Target: MQYIHTIEIKVTAEHLDHNNHVNNVQFVHWVEQAAAEHWDILKVETPYENDYWIMYDHHIQYKKQVFLGDTIIVKTYPEAPEGVKQPRKVEFYVNDQLMVDSRTLWVLCDSETNKVRRLGADWLARYGF
Starting nanobody: QVQLVESGGGLVQPRGSLRLSCAASGFTFPIRYMSWYRQAPGKEREMVSTIFILSGLINYSDSVKGRFTISRDNAKNTVYLHMNSLKPEDTAVYYCNARDPRLSPWGQGTQVTVSS

The two are predicted to dock like this:
């Protein structure tokens, strides 16, 4: 696994639910944002620059609560592809403890045809697949 | 509708410095990244620098590495390009863009001219 995108997020009051924990929906938003940013960084000057991803599947575990003032370290990385489906991990850490663990499956679509597209072998080899 | 407005261009002597600003207004969607581009007369528009909003990661083109610095003022939703050690070949119209035509169409840009 050669490429991990790391993001630091400080928890503020706007992230909380009425029980004073980070809202479960907020984590889903961060999963999408982290995945999108990692792709935006990687796609520049590739044949895929104008293609778009559709989320096929999302499994998320809320292992521990996160609170106001916590600093979250988000780590996101792709896993080995499953045919045309591209798995991605998004992991949320506070003080090196895994608080929320997410795995998504994505499908890449050609923006002109709207048909499913496979990443090329050169691209996949850069990630050790 | 999103508007990106460039400013801060001007005439400067070689090895001089200049700071460009890119101010965003009218956003109804989050900006995920912002880029500076430039276009010299008779040349295609080329990427200069990009800042990714969530992580703060920054990329520079090889032609400006070590001379230009991109930064963001989160409070003002403004991105800056600090240009140092300017050369005549940096003369161009400079544009900022979010690389999503639906969110941030091209503006008029700001002219930077480095005298010889």
């Amino acid at each position: 696994m050669q490429y991990i995108h790391t993001i630091e997020i400080k928890v503020t009051a706007e992230h909380l639910d009425h029980n004073n924990h980070v809202n479960n929906v907020q984590f889903v938003h961060w999963v999408e944002q982290a995945a999108a940013e990692h792709w935006d960084i990687l796609k520049v000057e590739t044949p895929y620059e104008n293609d778009y991803w559709i989320m096929y599947d999302h499994h998320i575990q809320y292992k521990k609560q996160v609170f106001l003032g916590d600093t979250i370290i988000v780590k996101t990385y792709p896993e080995a592809p499953e045919g045309v489906k591209q798995p991605r991990k998004v992991e949320f850490y506070v003080n090196d403890q895994l608080m929320v663990d997410s795995r998504t499956l994505w499908v890449l679509c050609d923006s002109e045809t709207n048909k499913v597209r496979r990443l090329g072998a050169d691209w996949l080899a850069r990630y050790g697949f | 509708q999103v508007q990106l407005v460039e400013s801060g261009g001007g005439l400067v002597q070689p090895r001089g410095s200049l700071r460009l600003s890119c101010a965003a207004s009218g956003f109804t969607f989050p900006i995920r990244y912002m880029s500076w581009y430039r276009q010299a007369p008779g040349k295609e528009r080329e990427m200069v620098s990009t800042i990714f909003i969530l992580s703060g990661l920054i990329n520079y083109s090889d032609s400006v590495k070590g001379r230009f610095t991109i930064s963001r003022d989160n409070a003002k939703n403004t991105v800056y390009l600090h240009m140092n050690s300017l050369k005549p070949e940096d003369t161009a119209v400079y544009y900022c863009n979010a690389r999503d035509p639906r969110l941030s169409p091209w503006g008029q840009g700001t002219q930077v001219t480095v005298s010889s």

The target is an acyl-ACP thioesterase N-terminal hotdog domain-containing protein from Bacteroidota, and the sequence shown may be one domain of it. The binder is a 116-residue nanobody, numbered sequentially along the chain. Everything here, structures and outcomes alike, is computed rather than measured, so whether any of these designs really binds is unknown.

The modelled site combines a helical surface (W30, Q33, A34, A36, E37, D40, I41, V44 and E45) with a neighbouring strand (H5, T6, I7 and I9). It offers greasy patches broken up by acidic residues. In the starting nanobody, CDR2 does most of the work: F52 lies against E37, D40 and I41, L54 reaches I7 and Q33, S55 hydrogen-bonds to E37, and L57 touches I41. R32 and Y33 in CDR1 meet D40, while R99 in CDR3 pairs with E49. Each design below is compared with the reference, meaning the best design so far.

Q: Tell me if R32T together with L54K compromises binding.

A: Yes, predicted binding is badly compromised, and the reference stays as it is. Binder R32 forms a salt bridge with target D40, and L54 sits against I7 and Q33. The new pair leaves neither residue confidently placed. Threonine has no charge to offer D40, and lysine puts a charge where a greasy side chain was, so either mutation could plausibly hurt. The design can't say which matters more.

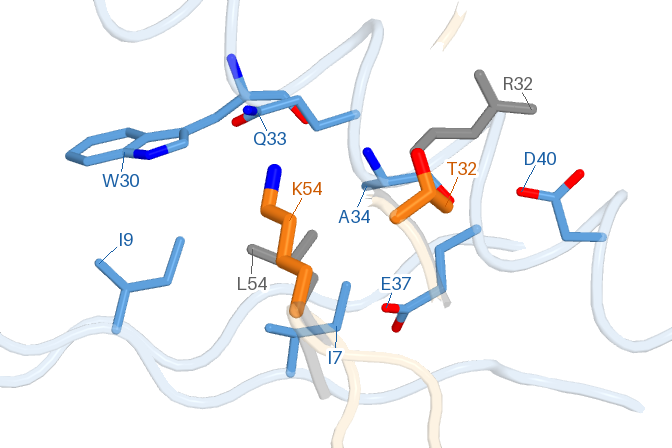
L54K and R32T laid onto the earlier pose, near target residues I7, Q33, E37 and D40, with old side chains gray, new ones orange and the target's residues blue. In every panel, a dashed line is a polar contact in that particular model; the text counts only contacts that most of the models share.

Q: I would be grateful to learn whether the F52Y and L57Y variant is expected to keep, gain or lose binding to the target.

A: It is expected to gain binding, and it becomes the reference. Both CDR2 residues keep their neighbours: position 52 still lies against E37, D40 and I41, and position 57 still touches I41. Tyrosine at 57 brings an aromatic ring to that greasy contact, which may help, but the two mutations arrive together and the credit can't be divided.

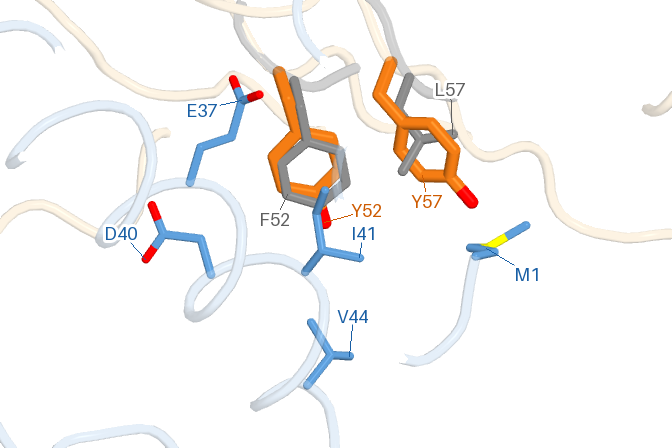
F52Y and L57Y beside target residues E37, D40, I41 and V44.

Q: Is the S55Y variant a stronger or weaker binder than the reference?

A: Much weaker, by prediction, so the reference is unchanged. S55 in CDR2 hydrogen-bonds to target E37, with its backbone also contributing a bond. With tyrosine there, the model no longer finds a pose it trusts. Tyrosine can hydrogen-bond too, so the likelier problem is its size in a spot that held a small residue.

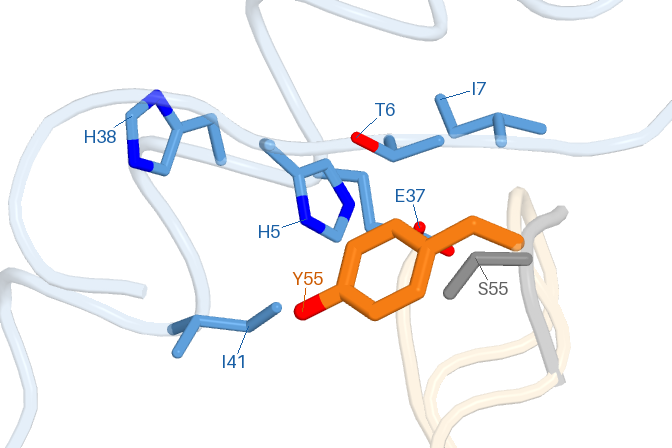
S55Y laid onto the earlier pose, near target residues I7, E37 and I41.

Q: Does the Y52F and Y57N double mutation compromise binding?

A: It does, severely, according to the prediction, and the reference keeps both tyrosines. Y52 was lying against E37, D40 and I41, and Y57 against I41; now neither contact is confidently modelled. Asparagine is small and polar, a poor substitute for an aromatic ring beside isoleucine. That makes Y57N a reasonable suspect, though this design alone doesn't isolate it.

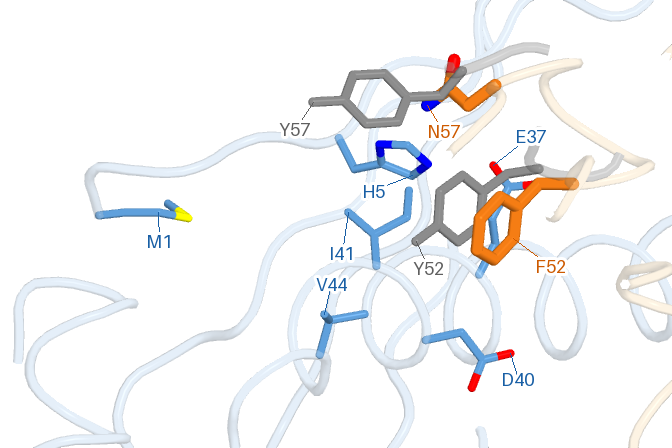
Y52F and Y57N near target residues E37, D40, I41 and V44.

Q: Would the L54F variant be expected to keep, gain or lose binding?

A: It would be expected to gain binding, and F54 joins the reference. The leucine touches I7 and Q33; the phenylalanine keeps both and adds I9, W30 and A34, while the backbone hydrogen bond to E37 survives. This is a single mutation, so the gain belongs to it. A larger, aromatic side chain probably fills this greasy part of the target better.

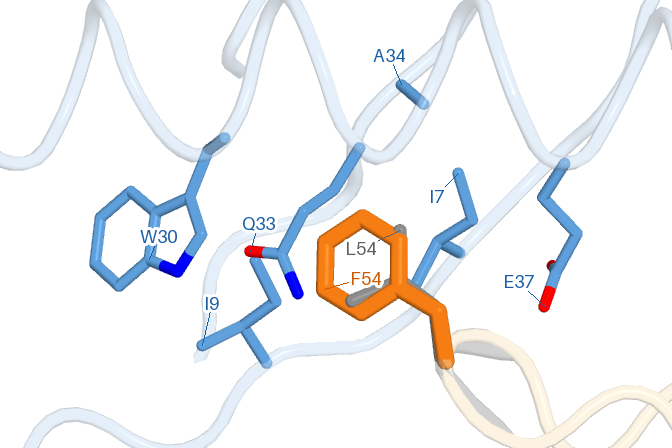
L54F among target residues I7, I9, W30, Q33 and A34.

Q: Is the variant with S55D and Y57I stronger or weaker than the reference?

A: Far weaker, the model predicts, and it is set aside. S55 now touches I7 as well as hydrogen-bonding to E37, and Y57 rests on I41. Both contacts lose their confident placement. Aspartate would bring a negative charge towards the equally negative E37, a likely source of repulsion, but the simultaneous loss of the tyrosine ring keeps the blame shared.

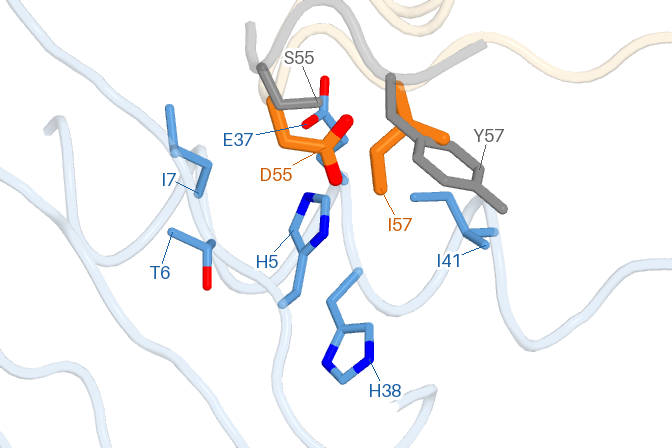
S55D and Y57I laid onto the earlier pose, near target residues I7, E37 and I41.

Q: Tell me if R32K plus S55R compromises binding.

A: Yes, and heavily, on the computed ranking; the reference stands. R32 holds a salt bridge with D40, and lysine keeps the positive charge. At 55, arginine could in principle attract E37, yet the pose is lost. One inference is that arginine is simply too large for serine's place, but the change at 32 can't be ruled out as a contributor.

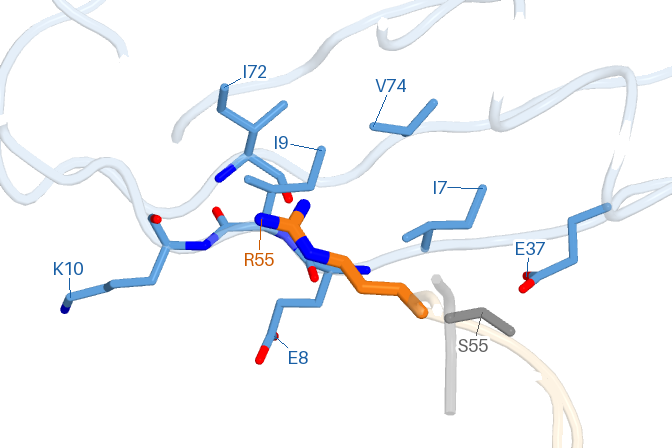
S55R laid onto the earlier pose, near target residues I7, I9 and E37.

Q: What is expected of the F54Y and R99D variant: binding kept, gained or lost?

A: Lost, by a wide margin in the prediction, so F54 and R99 remain. F54 is surrounded by I7, I9, W30, Q33 and A34, while R99 in CDR3 makes only marginal contact with V44 and E49. Tyrosine adds a polar hydroxyl in a largely greasy setting, and aspartate reverses a charge near an acidic surface. Either could contribute, and the pair leaves that open.

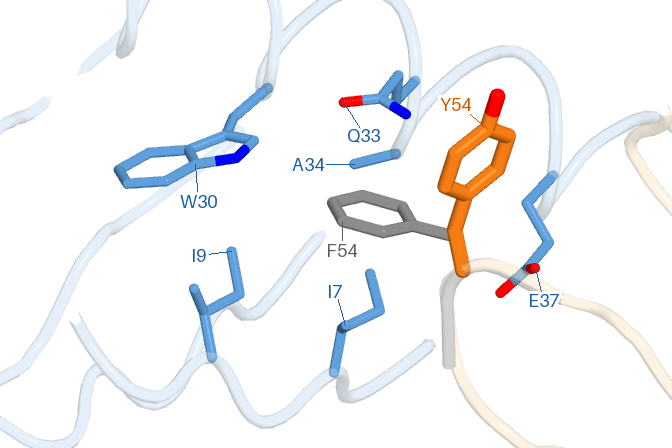
F54Y laid onto the earlier pose, near target residues I7, I9, W30, Q33 and A34.

Q: Is the F54T variant a stronger or weaker binder than the reference?

A: Much weaker, as modelled, and the reference keeps its phenylalanine. This time position 54 changes alone, so the loss can be pinned there. Threonine is smaller and more polar, and probably can't replace the ring's broad contact with I7, I9, W30, Q33 and A34. The model has no trustworthy placement for it.

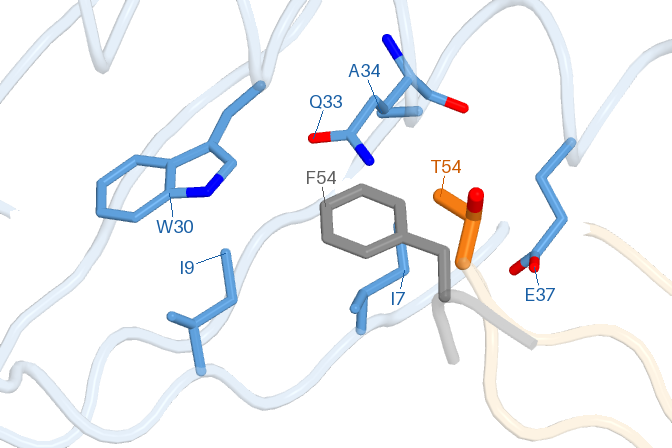
F54T laid onto the earlier pose, near target residues I7, I9, W30, Q33 and A34.

Q: Do Y33F and S55T, made together, compromise binding?

A: They do, with a large predicted loss, and neither is carried forward. Y33 in CDR1 touches D40, and S55 meets I7 and E37. Both mutations look mild: one removes a hydroxyl, the other adds a methyl group. Threonine's extra bulk may be unwelcome at 55, but losing the tyrosine's polar group beside D40 could matter as well.

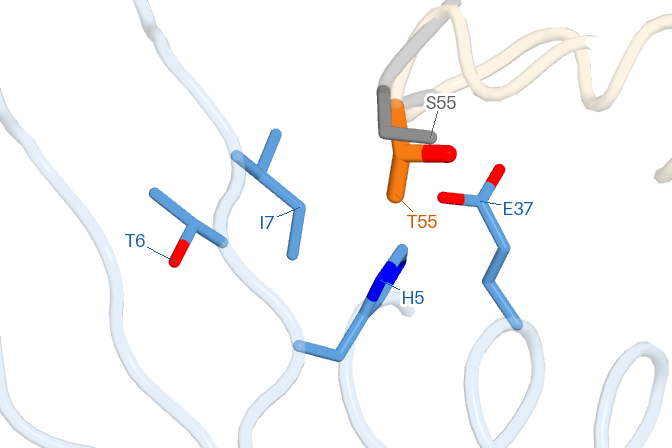
S55T laid onto the earlier pose, near target residues I7 and E37.

Q: Can the Y52F and P101S variant be expected to keep, gain or lose binding?

A: Gain, the prediction says, and this becomes the reference. F52 retains E37, D40 and I41 and adds V44, and Y33 also reaches V44. Binder R32 no longer sits near the like-charged K43. A less polar ring may suit V44 better, though P101S came along too, in a part of CDR3 with no steady target contact. Since Y52F is tolerated here, Y57N looks more suspect in the earlier pairing.

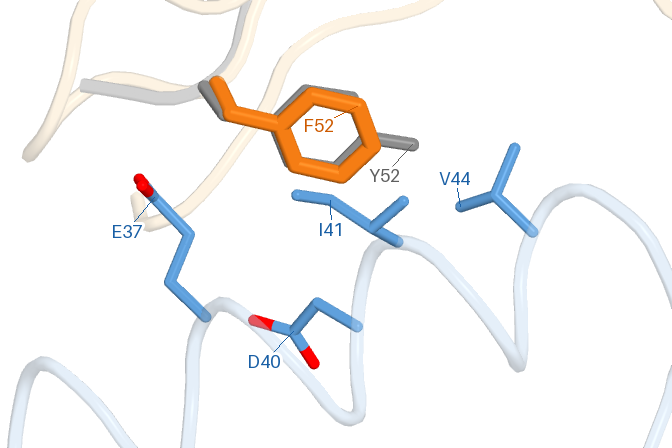
Y52F beside target residues E37, D40, I41 and V44.

Q: Is Y33L stronger or weaker than the reference?

A: Weaker, by prediction, and Y33 stays. The leucine still touches D40 but gives up V44. R99 gains a salt bridge with D40, which evidently doesn't compensate in the model. As a lone mutation, this ties the loss to position 33, where an aromatic side chain with a polar group probably suits the mix of V44 and acidic D40 better.

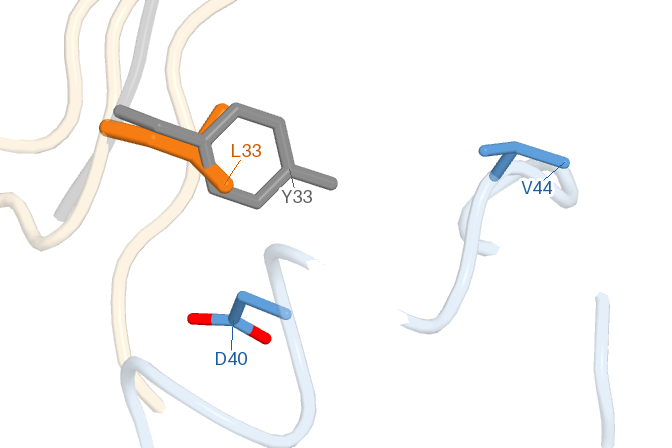
Y33L near target residues D40 and V44.

Q: Tell me if T50F compromises binding.

A: Yes, the computed ranking is worse, and T50 is retained. The residue, in CDR2, touches V44 both before and after. More greasy surface might have seemed helpful against valine, but the listed contacts don't explain the drop.

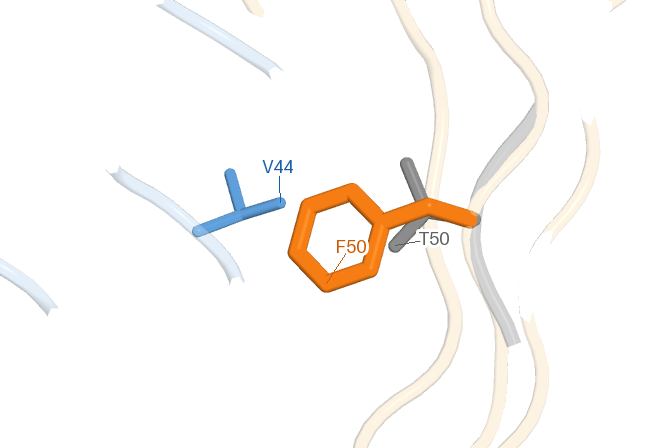
T50F near target residue V44.

Q: How is the Y33L and Y57E variant expected to fare: binding kept, gained or lost?

A: Binding is likely to be lost, in the model's view, so the reference holds. L33 again drops V44, and E57 swaps the tyrosine's contact with I41 for faint brushes with Y3, H5 and I41. A charged side chain is a poor match for isoleucine, but Y33L is already predicted to hurt by itself, so the share due to Y57E is unclear.

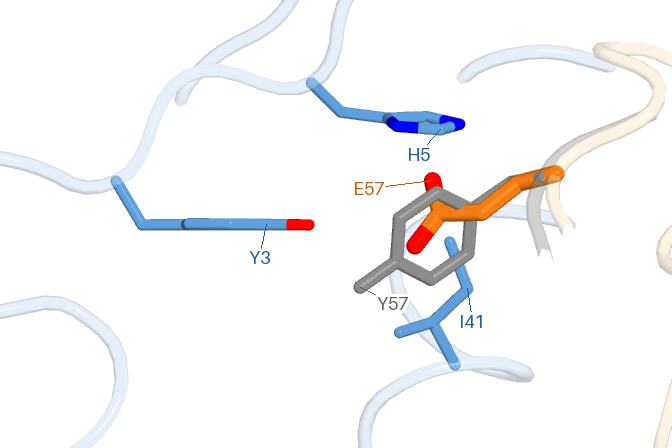
Y57E near target residues Y3, H5 and I41.

Q: Is the N59I and S104N variant a stronger or weaker binder than the reference?

A: Stronger, by prediction, and it takes over as the reference. At the end of CDR2, N59 hydrogen-bonds to E45; I59 loses that bond but still lies against E45. S104N, in CDR3, has no steady target contact before or after. The contacts give no clear reason for the gain, and the two mutations aren't separated.

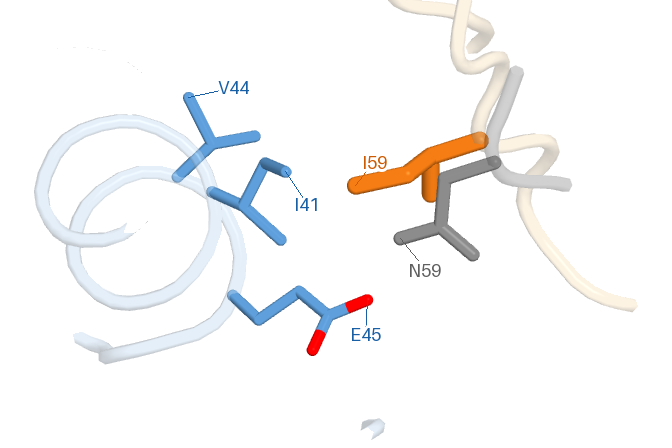
N59I near target residues I41, V44 and E45.

Q: Does F54I combined with I59N compromise binding?

A: It does, with a worse predicted ranking, and both residues stay as they were. I54 keeps I7, Q33 and the backbone hydrogen bond to E37, but loses I9, W30 and A34. N59 regains its hydrogen bond to E45. The smaller, non-aromatic side chain at 54 probably covers less of the greasy patch, though the change at 59 may also count.

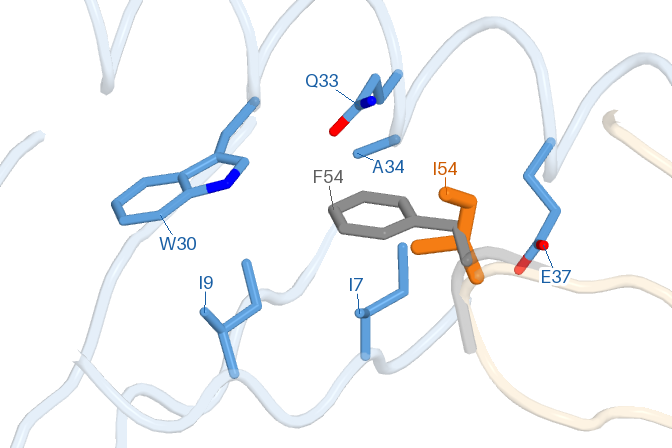
F54I near target residues I7, I9, W30, Q33 and A34.

Q: Should the F52W and F54M variant keep, gain or lose binding?

A: It should lose binding, and by a lot, on this prediction; the reference is unchanged. W52 holds all of its contacts, while M54 gives up only I9. Elsewhere, Y33 loses V44, S55 loses I7 and I59 loses E45. Tryptophan's extra bulk may disturb the surrounding fit, but the pairing leaves that uncertain.

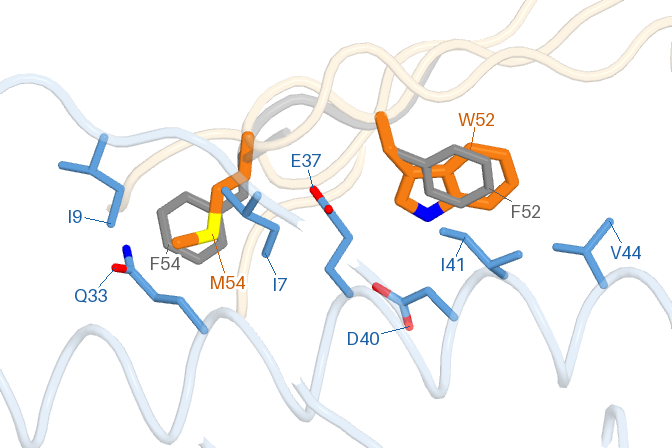
F54M and F52W near target residues I7, Q33, E37, D40, I41 and V44.

The best design is therefore the one that introduced N59I and S104N, predicted to be far better than the start. Its sequence differs there and at L54F, L57Y and P101S; position 52 is phenylalanine again.

Final nanobody: QVQLVESGGGLVQPRGSLRLSCAASGFTFPIRYMSWYRQAPGKEREMVSTIFIFSGYIIYSDSVKGRFTISRDNAKNTVYLHMNSLKPEDTAVYYCNARDSRLNPWGQGTQVTVSS

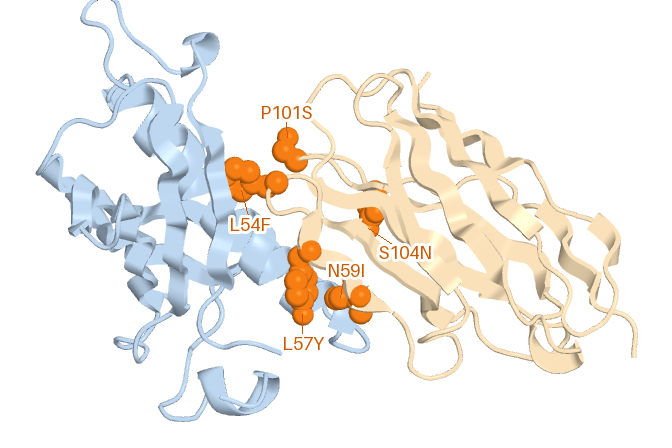
The whole final complex, with the target pale blue, the binder pale orange and the side chains that differ from the start as orange spheres.

What does this target want from a binder? The predictions favor a CDR2 built around F54, a large, greasy aromatic set among I7, I9, W30, Q33 and A34. Leucine is weaker and threonine much worse there, each shown by a single mutation; lysine, tyrosine, isoleucine and methionine appear only in losing pairs. Next to it, position 55 should stay a small serine facing E37 and I7. Tyrosine alone fails badly, and threonine, aspartate and arginine all sit in failing pairs.

Position 52 favors an aromatic ring against E37, D40, I41 and V44. Phenylalanine and tyrosine both appear in improved designs, while tryptophan remains doubtful. Tyrosine looks best at 57, over I41, though none of its replacements was tested alone. Isoleucine at 59 is favored only tentatively, and T50 is better left alone than made bulky.

In CDR1, keep Y33 for D40 and V44: leucine is predicted to be worse. Keeping R32 opposite D40 is sensible, as is a positive R99, which pairs with D40 in the final model, but evidence for both comes only from combined mutations. Above all, avoid polar or shrunken side chains at 54, bulk at 55, and added negative charge facing E37 and D40.